The target is small ribosomal subunit protein uS17 from Leptonema illini: MKERNKNLRIVQGRVVSDAMDKTRVILLETFYTHPKFRKIVKVSRRLKIHDERNESKKDDIVQAVETRPLSRQKRHRLFKIIQRGQI

The starting binder is a nanobody (VHH): QVQLVESGGGLVQAGGSLRLSCAASGFTFSINQMGWYRQAPGKEREFVAAIIWSNGNTYYADSVKGRFTISRDNAKNTVYLQMNSLKPEDTAVYYCAVLVPDPRDPPYSYLYWGQGTQVTVSS

Backbone model:
């Protein structure tokens, strides 16, 4: 079943809140070396993602994909869980 | 344009080992991470392992932890998956994946897949 474009845009982060039904807050942190100034840039932000089946839990490391807006604050959905947090 | 070349799949008896490799090319920025997913017949594609390019940190699915080891050759943009103690339930098509950063929006990466390599573990 082919539903997705080849060039999906992915974010990856840690679930910091699983308190809401079908909604998770993830923390995104990434580092880049700027090619022009050879400077390490840390980018950090929080993002709400849709988790239809409530699969992800606090402290999980997850990937999310862009989707059509589900609400004013949710424009992403859970793609894959790549690491479970603690029991 | 982005290309992933996978190799190393095959048929092996339970308890055996295989080593997969994947080389990525066709991009102008350093990659964010490389990894492996797998898909058994009739199932959804699942995450197996990944390695973060900036620091070498690794992630593993619980089902493979302790049996599979991901490693890399930074200079060749190549990732390896050493699969030990293979079980029949590891049978799947294994897909290499690469996340290529979107420099205009740093938290985002574009996901690219390889063609897949079959791993079959007989009991």
């Amino acid at each position: 079943m082919k539903e997705r474009n080849k060039n999906l845009r992915i974010v990856q982060g840690r679930v910091v809140s699983d308190a809401m039904d079908k909604t998770r807050v993830i923390l995104l942190e990434t580092f880049y070396t700027h090619p022009k100034f050879r400077k390490i840039v840390k980018v950090s932000r929080r993002l709400k993602i849709h988790d239809e089946r409530n699969e992800s839990k606090k402290d999980d490391i997850v990937q999310a994909v862009e989707t059509r807006p589900l609400s004013r604050q949710k424009r992403h959905r859970l793609f894959k869980i790549i690491q479970r947090g603690q029991i | 344009q982005v290309q992933l070349v996978e190799s190393g799949g095959g048929l092996v008896q339970a308890g055996g080992s295989l080593r997969l490799s994947c080389a990525a090319s066709g991009f102008t920025f350093s990659i964010n991470q490389m990894g492996w997913y797998r898909q058994a017949p009739g199932k959804e594609r699942e995450f197996v392992a990944a390695i973060i390019w900036s620091n070498g940190n690794t992630y593993y699915a619980d089902s493979v932890k302790g049996r599979f080891t991901i490693s890399r050759d930074n200079a060749k943009n190549t990732v390896y998956l050493q699969m030990n103690s293979l079980k029949p339930e590891d049978t799947a098509v294994y897909y290499c994946a690469v996340l290529v950063p979107d420099p205009r929006d740093p938290p985002y990466s574009y996901l690219y897949w390889g063609q897949g390599t079959q791993v079959t573990v007989s009991s």

Residues are numbered sequentially along each chain, not by an antibody scheme. The site lies mostly on the target's β-strands. The binder's CDR3 pairs backbone to backbone with target Leu8 and Ile10, while its CDR1, CDR2 and framework reach target Gln12, Ile61, Gln63, Lys80, Ile82 and Gln83. Nothing here has been made or tested; all structures and outcomes are computed.

## Trial 1: Q33F

Binder Gln33, in CDR1, hydrogen-bonds to target Gln12. Against the starting design, our first baseline, Q33F is predicted to hinder binding severely. The variant has no reliable pose. Phenylalanine cannot make that hydrogen bond, and its ring may be too bulky here.

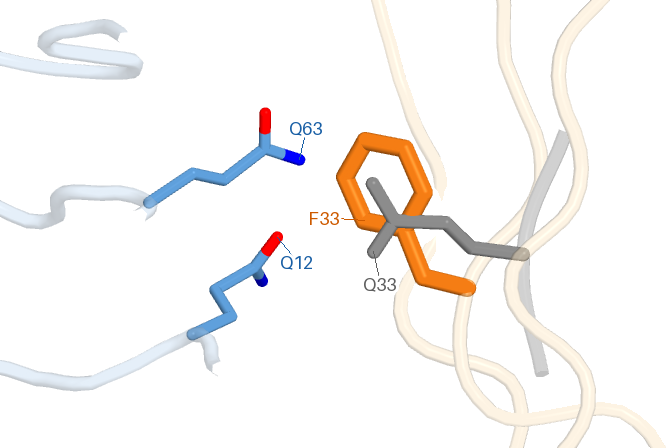
Q33F near target Gln12 and Gln63, with the old side chain gray, the new one orange and target residues blue. The close-ups each come from a single predicted structure, whose polar contacts are dashed; the text counts only contacts that most of the models share.

## Trial 2: Y110W

Binder Tyr110, in CDR3, rests against target Asn7 and Arg9. The Y110W variant is predicted to be a stronger binder, and it becomes the baseline. Tryptophan keeps those neighbors and adds target Leu8, so its broader ring probably covers this stretch more fully.

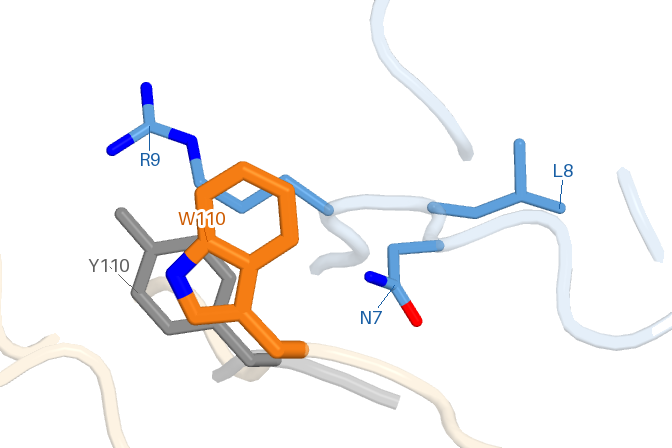
Y110W with target Asn7, Leu8 and Arg9.

## Trial 3: D102F

Binder Asp102, in CDR3, forms a salt bridge with target Arg9. The computed effect of D102F on binding is strongly negative. The ring lies against Arg9, apparently a poor substitute for an opposite charge. Binder Leu111 also loses contact with target Phe79.

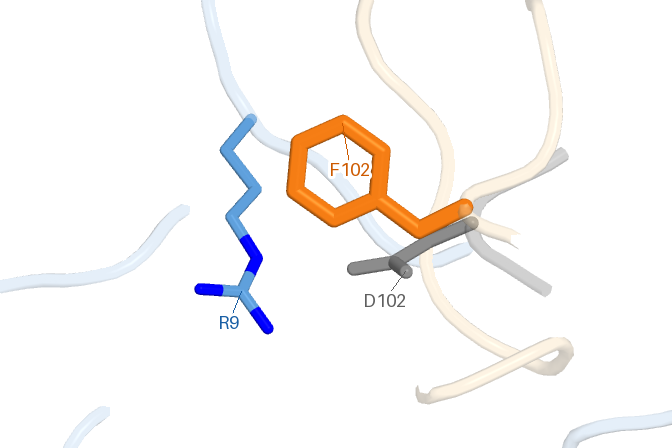
D102F with target Arg9, the old binder overlaid on the new pose.

## Trial 4: L111E

Binder Leu111, in CDR3, makes a backbone hydrogen bond with target Leu8 and nestles against Leu8 and Phe79. L111E comes out far worse than the baseline in the modelling, with no dependable pose. A charged carboxylate is likely costly to bury among these hydrophobic side chains.

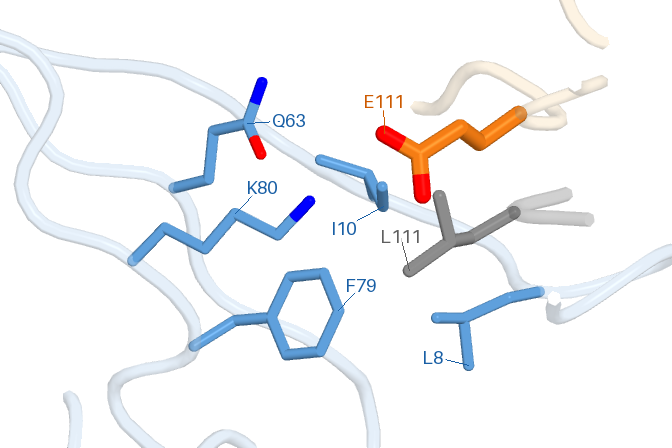
L111E with target Leu8, Ile10, Gln63, Phe79 and Lys80.

## Trial 5: D105E

Binder Asp105, in CDR3, also forms a salt bridge with target Arg9. D105E is predicted to preserve affinity, and the baseline stays. Glutamate makes the same bridge, suggesting room for an extra methylene group.

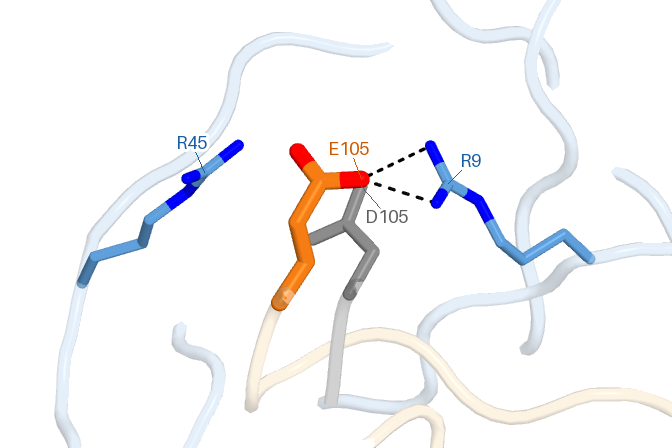
D105E with target Arg9 and Arg45.

## Trial 6: Y59F

Binder Tyr59, in CDR2, lies against target Ile61, Ile82 and Gln83. Y59F is modelled as neutral for binding and is not kept. Phenylalanine touches the same residues, so the hydroxyl seems to contribute little.

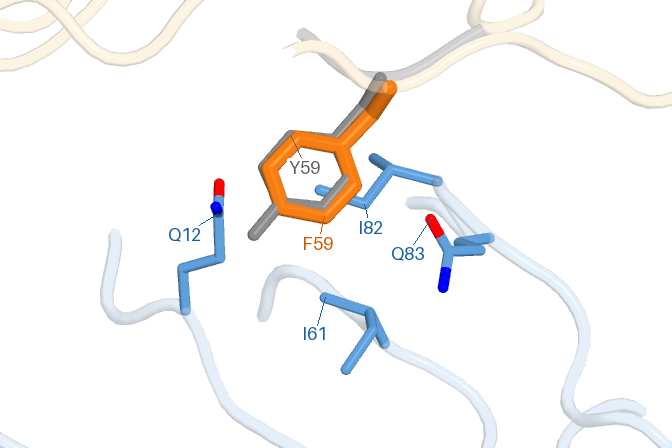
Y59F with target Gln12, Ile61, Ile82 and Gln83.

## Trial 7: Y108W

Binder Tyr108, in CDR3, sits among target Arg9, Val11, Glu66 and His76, and hydrogen-bonds to His76. The Y108W variant is expected to be a much weaker binder. It yields no trustworthy pose. Tryptophan may be too large for this niche, and it places its polar group differently.

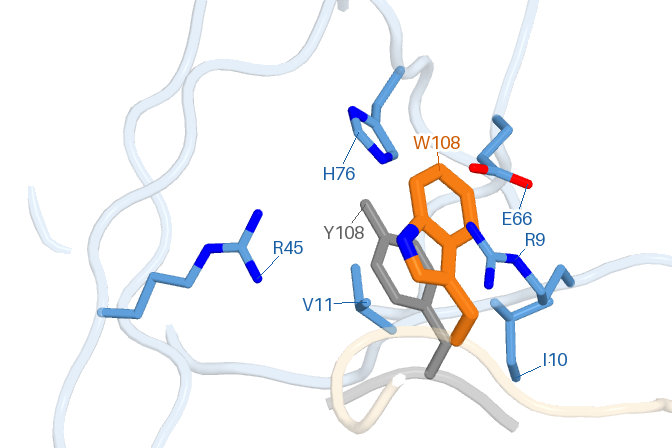
Y108W with target Arg9, Ile10, Val11, Arg45, Glu66 and His76, the variant overlaid on the earlier design's pose.

## Trial 8: P107Y

Binder Pro107, in CDR3, only grazes target Ile10, Val11, Leu28, Thr30 and Arg45. The predicted effect of P107Y on binding is positive, and the mutation joins Y110W in the baseline. Tyrosine presses against target Leu28, Thr30, Val43, Ser44 and Arg45, and hydrogen-bonds to the Ser44 backbone. Binder Pro106 now also contacts target Thr30, making a backbone hydrogen bond to it. The gain plausibly comes from filling surface that proline left underused.

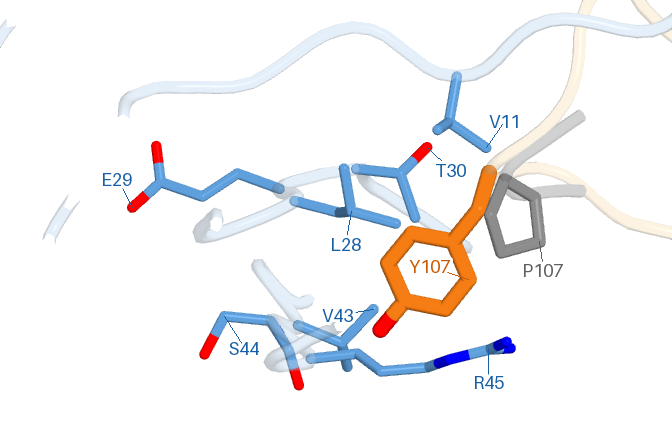
P107Y with target Val11, Leu28, Glu29, Thr30, Val43, Ser44 and Arg45.

## Trial 9: W110A

Binder Trp110 covers target Asn7, Leu8 and Arg9. W110A is computed to be far worse than the baseline. Alanine just brushes Leu8, and a new contact between binder Leu111 and target Ile10 does not compensate. The order of tryptophan, then tyrosine, then alanine suggests that this position rewards a large, flat surface.

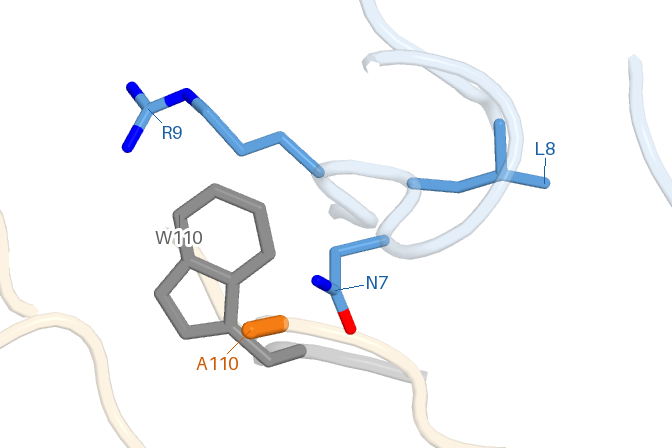
W110A with target Asn7, Leu8 and Arg9.

## Trial 10: Y59W

In the current baseline, binder Tyr59 leans on target Ile82 and Gln83. Y59W is predicted to reduce affinity. Tryptophan retains both and also reaches target Gln12 and Ile61, so the contacts alone do not explain the loss. The larger ring may fit awkwardly.

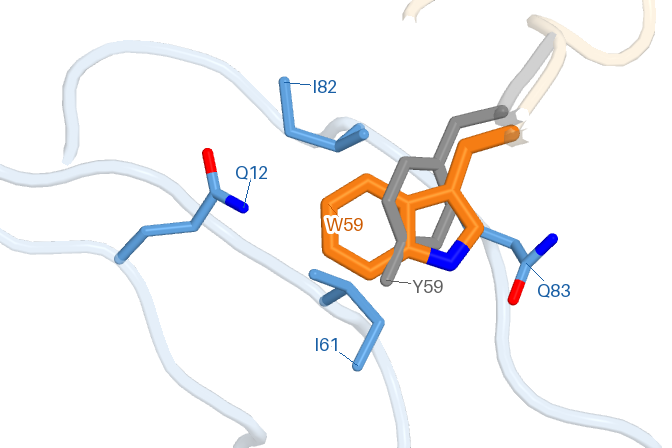
Y59W with target Gln12, Ile61, Ile82 and Gln83.

## Trial 11: Y59T

Y59T replaces the same binder tyrosine, next to target Ile82 and Gln83. This mutation is expected to hinder binding. Threonine touches only Gln83 and is probably too short to cover hydrophobic Ile82.

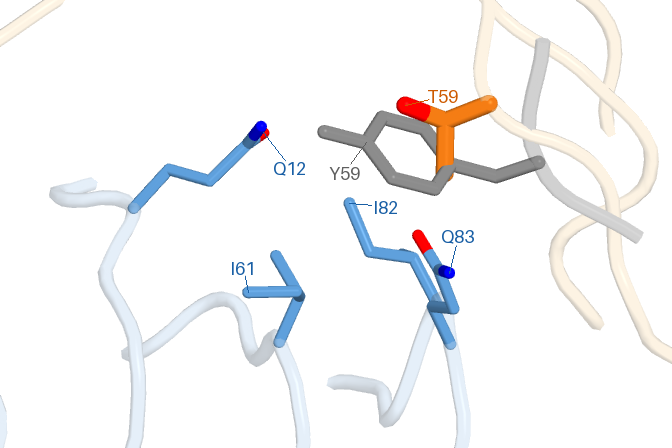
Y59T with target Gln12, Ile61, Ile82 and Gln83.

## Trial 12: Y112F

Binder Tyr112, at the end of CDR3, now makes only glancing contact with target Lys6 and Asn7. The Y112F variant is predicted to bind about equally well, so the baseline stands. Phenylalanine merely skims Asn7, and the hydroxyl appears dispensable at this edge of the interface.

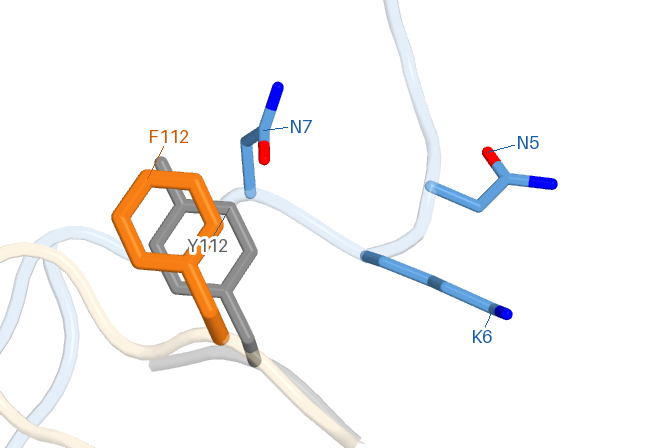
Y112F with target Asn5, Lys6 and Asn7.

## Trial 13: Y112Q

Y112Q alters the same binder residue, loosely associated with target Lys6 and Asn7. Its computed effect on binding is neutral, and it is not carried forward. Glutamine settles against Asn7. With aromatic and polar side chains faring alike, this position probably contributes little.

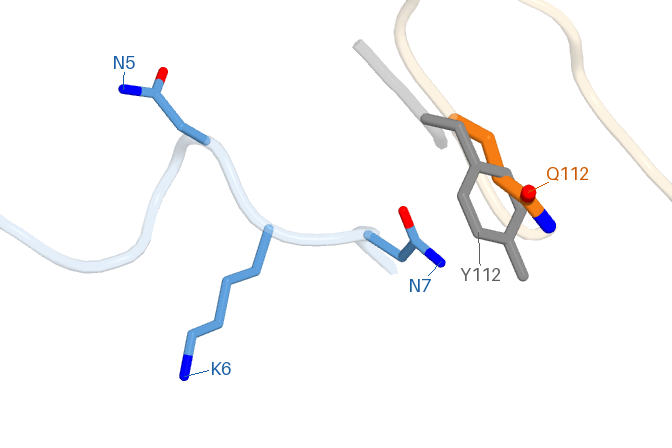
Y112Q with target Asn5, Lys6 and Asn7.

## Trial 14: L111W

Binder Leu111 still pairs its backbone with target Leu8 and touches Leu8 and Phe79. L111W falls far below the baseline in predicted binding, and no convincing pose emerges. Taken with L111E, this suggests a space that needs a side chain both nonpolar and modest in size.

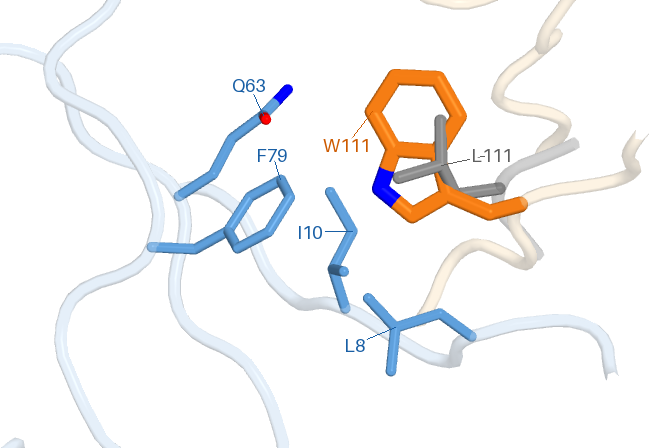
L111W with target Leu8, Ile10, Gln63 and Phe79.

## Trial 15: Y59F

Y59F returns, now on the baseline carrying P107Y, where binder Tyr59 contacts target Ile82 and Gln83. It is again predicted to preserve affinity, and tyrosine stays. Phenylalanine keeps both contacts and adds target Ile61. Since tryptophan and threonine each fare worse, a single six-membered ring seems the best fit.

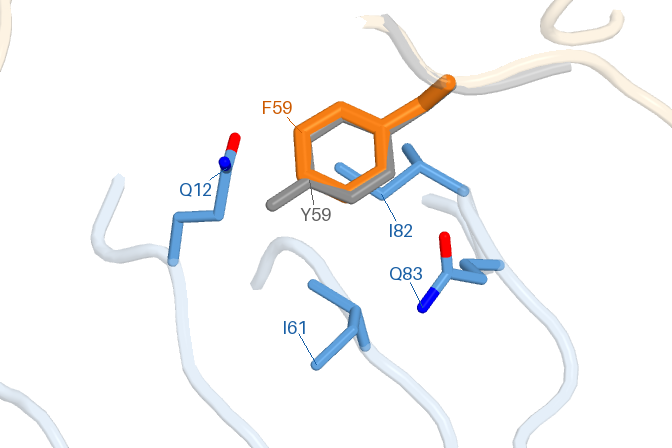
Y59F with target Gln12, Ile61, Ile82 and Gln83.

## Trial 16: L99F

Binder Leu99, in CDR3, touches target Ile10. L99F is predicted to help binding and enters the baseline. Phenylalanine holds Ile10 and extends to target Gln63. Elsewhere, binder Phe47 gains contact with target Lys80, and binder Leu111 with target Ile10. The ring may fill spare room and tighten the surrounding packing.

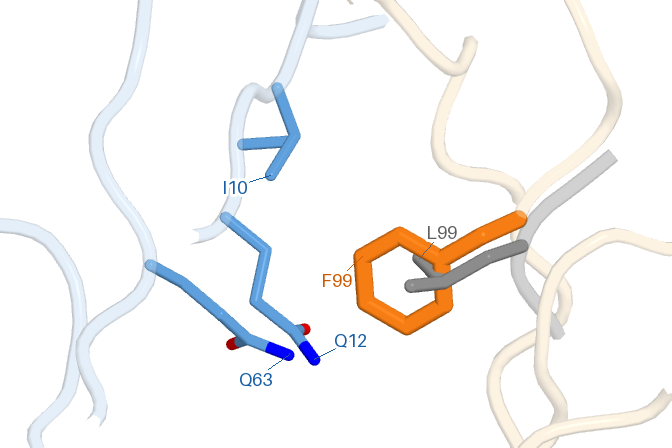
L99F with target Ile10, Gln12 and Gln63.

## The resulting design

The best design carries L99F/P107Y/Y110W: QVQLVESGGGLVQAGGSLRLSCAASGFTFSINQMGWYRQAPGKEREFVAAIIWSNGNTYYADSVKGRFTISRDNAKNTVYLQMNSLKPEDTAVYYCAVFVPDPRDPYYSWLYWGQGTQVTVSS

It is predicted to bind far better than the starting nanobody, and its interface is modelled with confidence.

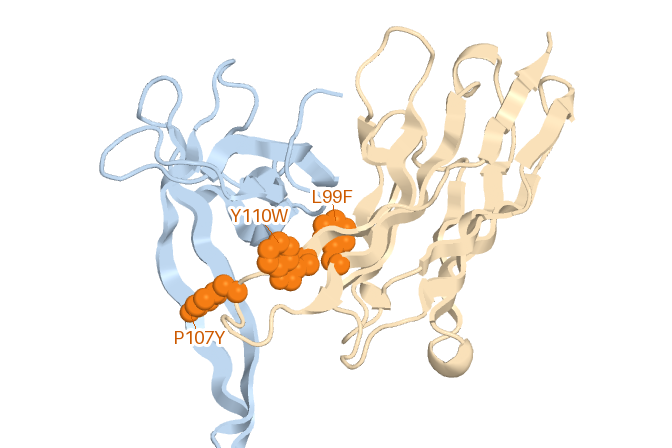
The whole final complex, with the target pale blue, the binder pale orange and the side chains that differ from the start as orange spheres.

## What this target wants

The predictions favor a CDR3 that pairs its backbone with target Leu8 and Ile10 and adds aromatic surface where there is room. In the binder, that means tryptophan at 110 over the target's Asn7 to Arg9 stretch, tyrosine at 107 against the patch around target Thr30 and Ser44, and phenylalanine at 99 beside target Ile10 and Gln63.

They also favor keeping binder Gln33 for its hydrogen bond to target Gln12, Asp102 for its salt bridge to target Arg9, Tyr108 for its fit against target His76, and Leu111 for the hydrophobic space by target Leu8 and Phe79. Binder position 59 suits tyrosine or phenylalanine over target Ile82. Position 112 tolerates both replacements tried, and 105 accepts either acid, although its salt bridge is absent from the final model.

The changes to avoid, by these predictions, are trading the polar partners at binder positions 33 and 102 for phenylalanine, putting a negative charge at 111, shrinking 59 or 110 to a small residue, and placing tryptophan at 59, 108 or 111. A larger ring appears useful only where the target leaves space for it and no key polar interaction is given up.